Interviewer: How does a binder grip a site where greasy and aromatic side chains on strands lie beside charged loops? That is the problem human Neuralized-like protein 4 (NEURL4) poses for an 80-residue minibinder.

The target sequence is: TLEFLENHGKNILLSNGNRTATRVASYNQGIVVINQPLVPQLLVQVRIDFLNRQWTSSLVLGVITCAPERLNFPASACALKRAAWLLRGRGVFHNGLKICEKFGPNLDTCPEGTILGLRLDSSGGLHLHVNGVDQGVAVPDVPQPCHALVDLYGQCEQVTIVNP

The starting binder is: SKYRVTIEVEGDPEALKRVALMIRWIAEKLGLKVEIEVKDGKLRITIEGLSEELAKELAEYLKLLAEDFGLKVEVKIEES

Predicted complex (target, then binder):
Amino acid sequence: TLEFLENHGKNILLSNGNRTATRVASYNQGIVVINQPLVPQLLVQVRIDFLNRQWTSSLVLGVITCAPERLNFPASACALKRAAWLLRGRGVFHNGLKICEKFGPNLDTCPEGTILGLRLDSSGGLHLHVNGVDQGVAVPDVPQPCHALVDLYGQCEQVTIVNP
Amino acid sequence: SKYRVTIEVEGDPEALKRVALMIRWIAEKLGLKVEIEVKDGKLRITIEGLSEELAKELAEYLKLLAEDFGLKVEVKIEES
Repeated sequence: TLEFLENHGKNILLSNGNRTATRVASYNQGIVVINQPLVPQLLVQVRIDFLNRQWTSSLVLGVITCAPERLNFPASACALKRAAWLLRGRGVFHNGLKICEKFGPNLDTCPEGTILGLRLDSSGGLHLHVNGVDQGVAVPDVPQPCHALVDLYGQCEQVTIVNP
Repeated sequence: SKYRVTIEVEGDPEALKRVALMIRWIAEKLGLKVEIEVKDGKLRITIEGLSEELAKELAEYLKLLAEDFGLKVEVKIEES
């Protein structure tokens, strides 16, 4: 069963059998990681439950390629300097470097109720899905094993895993 | 003036292939021209036309990328 790991950002409260993550303070310290690694047949899906439009930036979505159970998370995902492939706004970032200016929709404008998905294809390519629609390959070859990551940053205050 | 980053990478042949493909892909996305050649059993990658700031940032990034694939890497930045 997919759940958020107990190792998470300091401002996160897990609920709903660890399938719902809520950022209960500030604008950061909101990193959560899915407990199972991505495999080609797995589409990890999370729903944006609550947004606070007071902030201009929103969630970051992506993967980490190191073991997540004992990782020390920084205040935000974009500060991860190793083993991270991230989607922020329309940009793709790897280890702090923006490697693509424009991919998919702007995550900063996704409304409440949006279902965001991540999966690997057979070549190790990372795909973003938005409300069930494949947005294409964000990254062509992600090292495995990797885990899906959500940073409940800024606007994003709650997400829920909606996989069965 | 412009700067050049050169890296020389050695190690497992499969890891070298993956790193080369990834670096070529990244260079394309950043609008950078990259030259990749095999010399003396090592992979040599050269990127030119860089600002000093970008050269430093890219050199550090490429070094860490190669190390993440378990490769031995040497990096050089030159004014060109």

Designer: Hydrophobic surface has to be covered without leaving polar groups buried and unpaired. Every structure and binding effect here comes from computation rather than measurement. Mutations are always in the binder, and I flag target residues as such.

Interviewer: What does the first round, W25F/F69W, do?

Designer: It shrinks an aromatic ring on helix 1 and enlarges one on helix 2. The starting binder has no reliable placement, so their partners are unknown. The pair is predicted to be helpful and gives us the working design. Placement remains uncertain, so contacts cannot explain the gain.

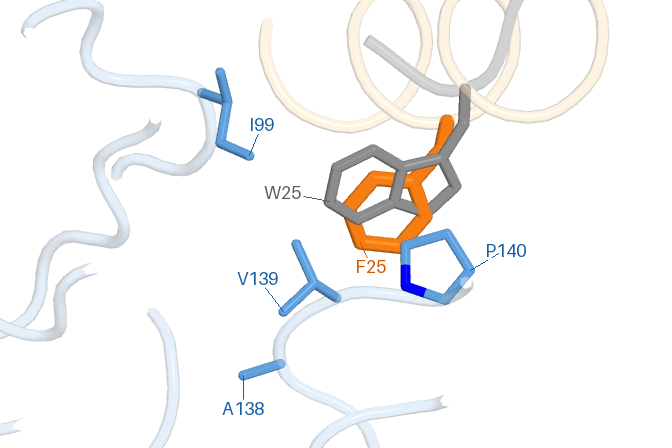
W25F near target I99, V139 and P140, with the old side chain gray, the new one orange and target residues blue. Each close-up shows one of several predicted models, with close polar atoms joined by dashes; the text goes by what most predictions agree on, which may be fewer bonds.

Interviewer: What about K29F/D68H?

Designer: These replace a charged residue on each helix, neither with known contacts. The result is inferior by the score and is dropped. With no dependable pose, the cause stays open.

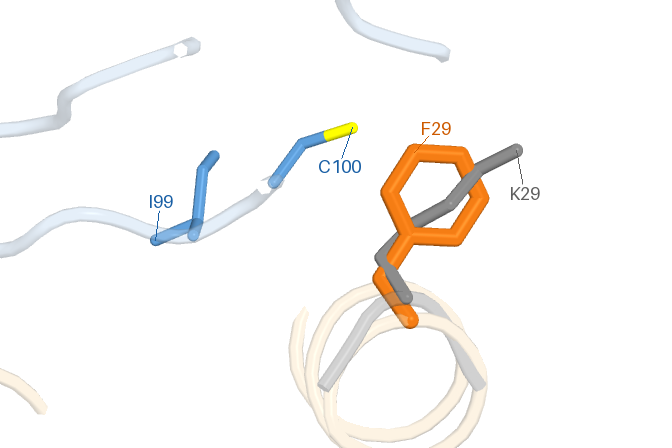
K29F beside target I99 and C100.

Interviewer: And I26W/E57N?

Designer: Helix 1 gains bulk and helix 2 loses a charge, again where partners are unknown. This is predicted to diminish binding, so the working design stands. No trustworthy pose shows why.

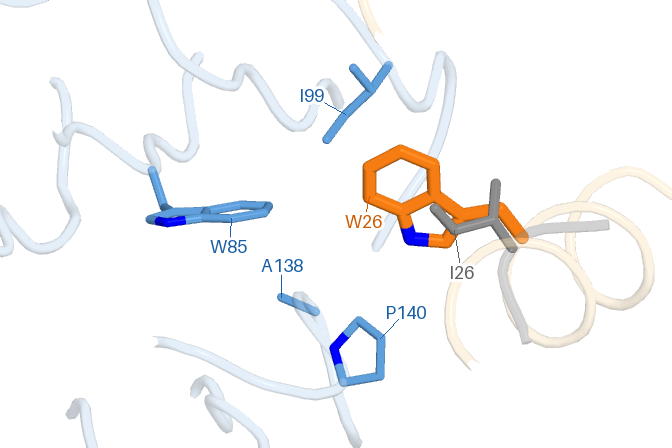
I26W with target W85, I99 and P140, the old binder laid onto the new pose.

Interviewer: How does K2R/F25W fare?

Designer: K2 lies in a loop, and neither it nor F25 has assignable contacts. The pair is predicted to boost binding and is kept. A credible pose emerges, with W25 against target I99 and P140, while R2 makes no lasting contact. The larger ring plausibly covers that hydrophobic patch better, though this round does not isolate it.

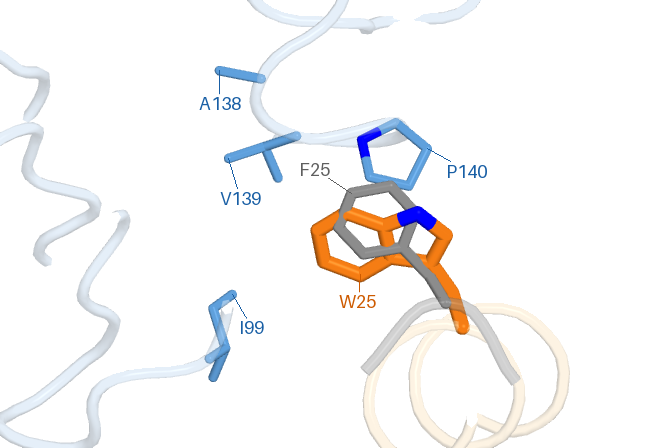
F25W among target I99, A138, V139 and P140.

Interviewer: What happens with R2K/D68E?

Designer: R2 has no steady partner, while D68 forms a salt bridge with target R82. The change is predicted to be harmless but brings no gain, and is not kept. K2 stays free, and the longer E68 hydrogen-bonds to target H94, N95 and the backbone of A83. Those bonds may offset the lost bridge.

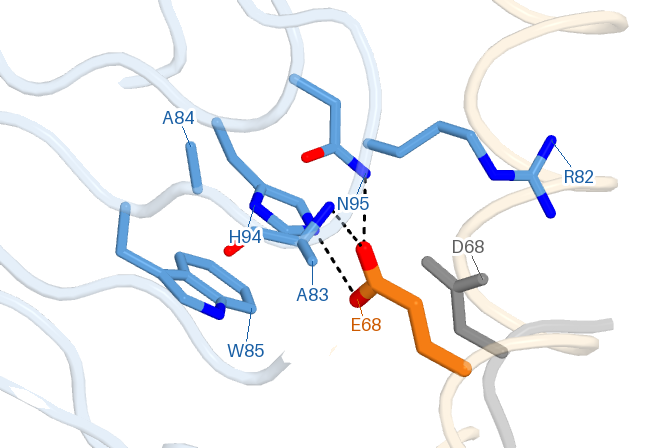
D68E with target R82, A83, H94 and N95.

Interviewer: And R2K/L64M?

Designer: The same loop swap accompanies a change to L64, which rests on target R82 from helix 2. This version is slightly superior by the score and becomes the working design. K2 still lacks a partner and M64 only grazes target K81, R82 and N95, so the contacts offer little explanation.

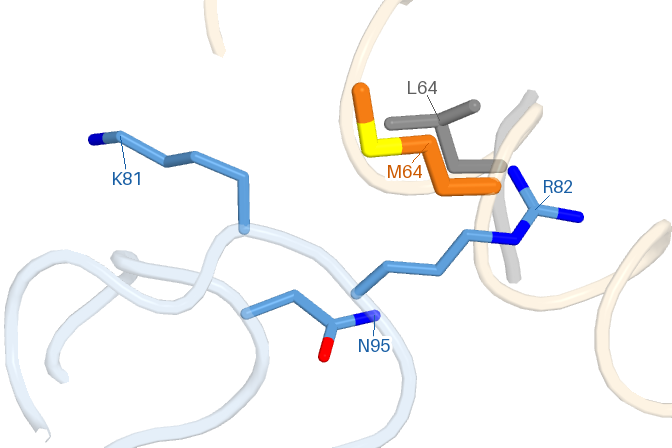
L64M near target K81, R82 and N95.

Interviewer: What comes of L30M/M64L?

Designer: L30, on helix 1, leans on target I99, and M64 has those glancing contacts. Predicted binding is about unchanged, so the working design stays. M30 reaches target L97 and I99, L64 returns to target R82, and K29 meets target I99, but L65 loses target W85. The gains and losses may cancel.

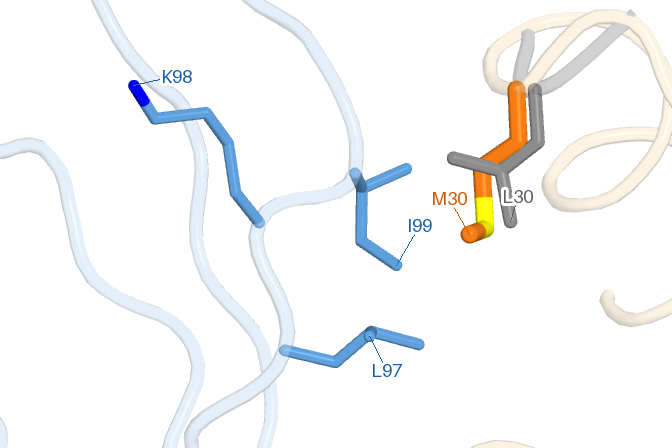
L30M beside target L97, K98 and I99.

Interviewer: How about M64L/D68M?

Designer: M64 skims the surface, while D68 bridges to target R82 and hydrogen-bonds to target N95. The pair is predicted to be very harmful and is discarded. The binder no longer has a reliable pose. Since leucine at 64 is tolerated in earlier rounds, I suspect D68M, as methionine cannot replace a carboxylate's polar interactions.

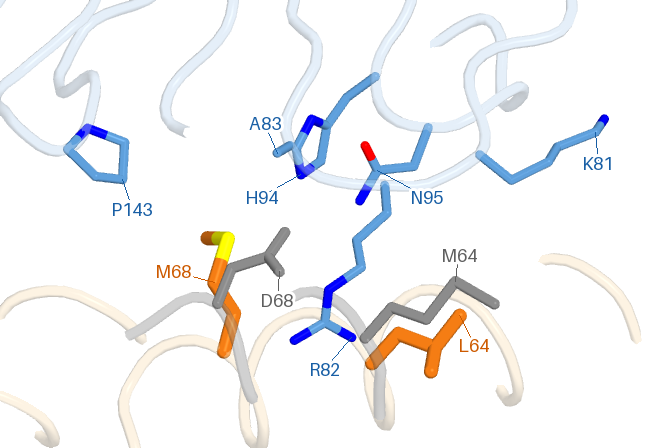
M64L/D68M with target K81, R82, H94 and N95.

Interviewer: And M22L/M64L?

Designer: Alongside the same swap at 64, this alters M22, which spans target W85, P140 and D141 from helix 1. It is slightly inferior by the score and is not kept. L22 retains only target W85, L64 has no steady contact, and L65 loses target W85, although R18 gains target P143 and K29 gains target C100. Branched leucine may lack methionine's reach.

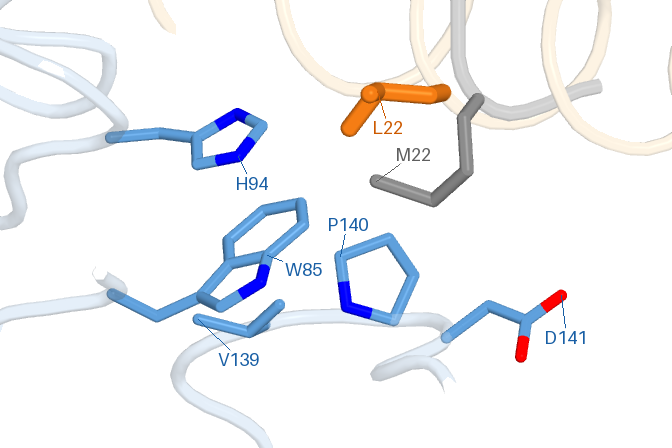
M22L among target W85, P140 and D141.

Interviewer: What does M64L/L65W do?

Designer: Next to the lightly engaged M64, L65 sits against target W85 and H94. The pair is predicted to boost binding slightly and is carried forward. W65 keeps both partners, L64 brushes target R82, and E67 loses its salt bridge to that arginine. A broad indole may suit the two target rings better than leucine, though both mutations contribute to the comparison.

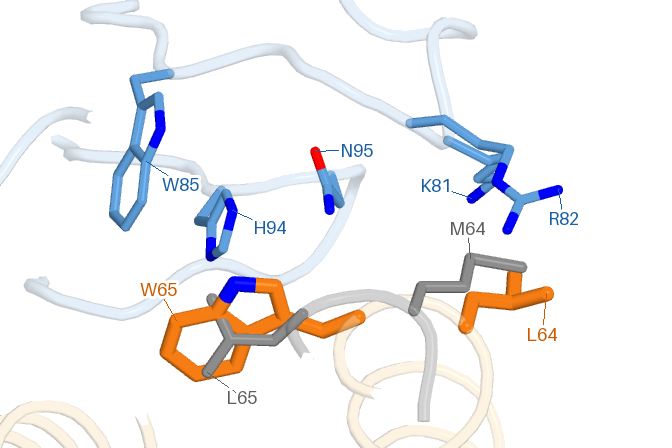
M64L/L65W with target R82, W85 and H94.

Interviewer: What about K29R/W65L?

Designer: K29 just reaches target I99, and W65 covers target W85 and H94. This is predicted to be harmful, leaving the working design in place. R29 settles against target C100, while L65 keeps only a faint touch on target H94. Lost aromatic packing is a plausible cause, but the arginine could share the blame.

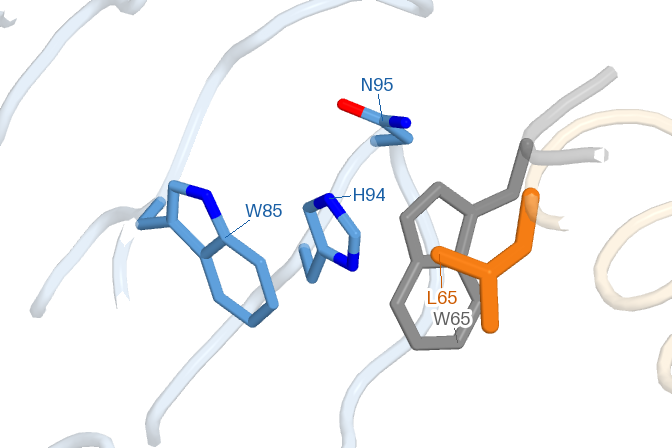
W65L beside target W85, H94 and N95.

Interviewer: And L21R/W65L?

Designer: L21, on helix 1, has no steady partner, and W65 lies on the same two rings. The combination is predicted to diminish binding slightly and is set aside. R21 finds no partner either, while L65 holds target W85 and H94. E67 regains target R82 and W69 gains target D141, but E57 loses target L97. Leucine's smaller surface may again matter.

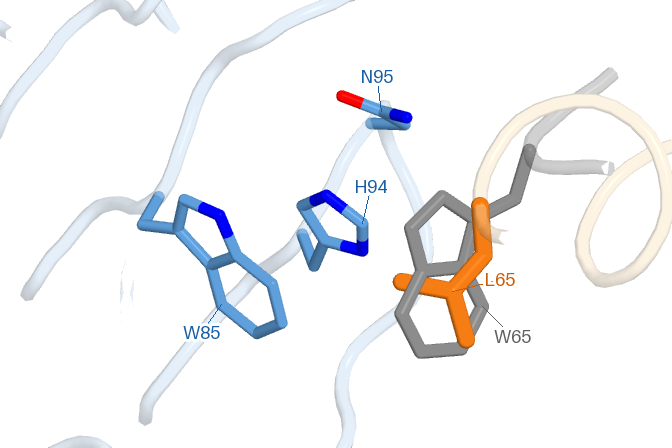
W65L with target W85, H94 and N95.

Interviewer: How does L64W/W65L turn out?

Designer: It moves tryptophan from 65, facing target W85 and H94, to 64, where leucine merely brushes target R82. The variant is far inferior by the score and is rejected. No dependable pose remains to explain it. Neighboring helical positions point about 100 degrees apart, so the ring probably cannot do the same job from 64.

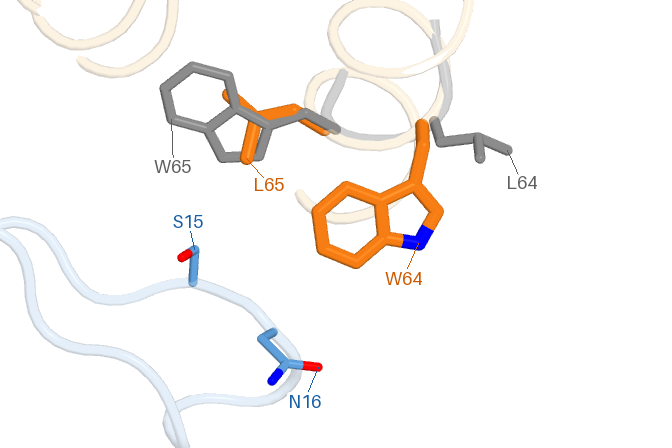
L64W/W65L with target S15 and N16, the old binder laid onto the new pose.

Interviewer: What about W69Y?

Designer: W69 lies against target P143. Tyrosine is predicted to be harmless, with no clear advantage, so W69 stays. Y69 keeps that contact, E67 bridges to target R82, and D68 adds a hydrogen bond to the backbone of target A83. Either aromatic face seems able to cover the proline.

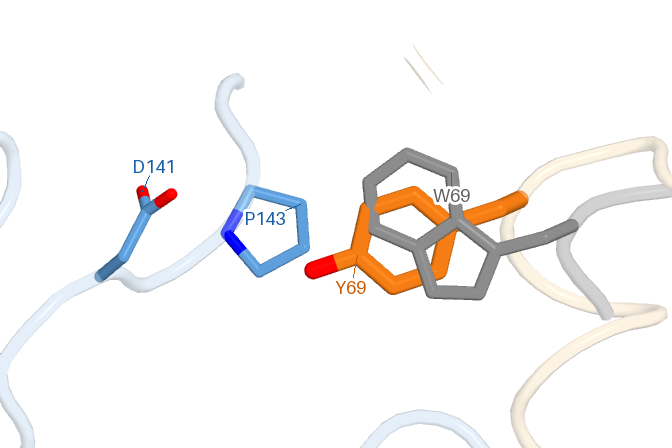
W69Y near target D141 and P143.

Interviewer: Which design is best overall?

Designer: The one from round ten, which differs from the start only by L65W/F69W. It is far superior to the start by the score, although its predicted interface is still weak.

Its sequence is: SKYRVTIEVEGDPEALKRVALMIRWIAEKLGLKVEIEVKDGKLRITIEGLSEELAKELAEYLKLWAEDWGLKVEVKIEES

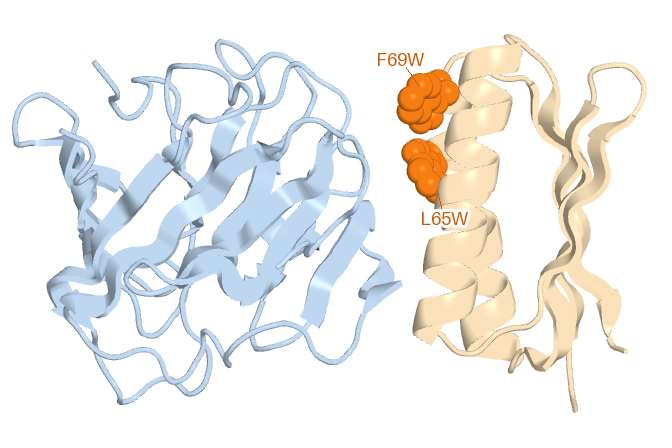
The whole final complex, with the target pale blue, the binder pale orange and the L65W/F69W side chains as orange spheres.

Interviewer: So what does this target want from a binder?

Designer: The predictions favor a hydrophobic face across two helices, with charged partners for the target's loops. On helix 1, that means flexible M22 across target W85, P140 and D141, a large ring at 25 over target I99, V139 and P140, and aliphatic I26 and L30 against target I99. R18 pairs with target D141, though no round tests it.

On helix 2, they favor tryptophan at 65 against target W85 and H94, an acid at 68 near target R82 and N95, and tryptophan or tyrosine at 69 over target P143. E57 rests on target L97, and the untested Y61 hydrogen-bonds to target H94 while covering target N95 and L97.

They argue most strongly against methionine at 68 and against shifting the tryptophan from 65 to 64, and mildly against leucine at 22. Those warnings all come from paired mutations, so the blame on any single position remains an inference.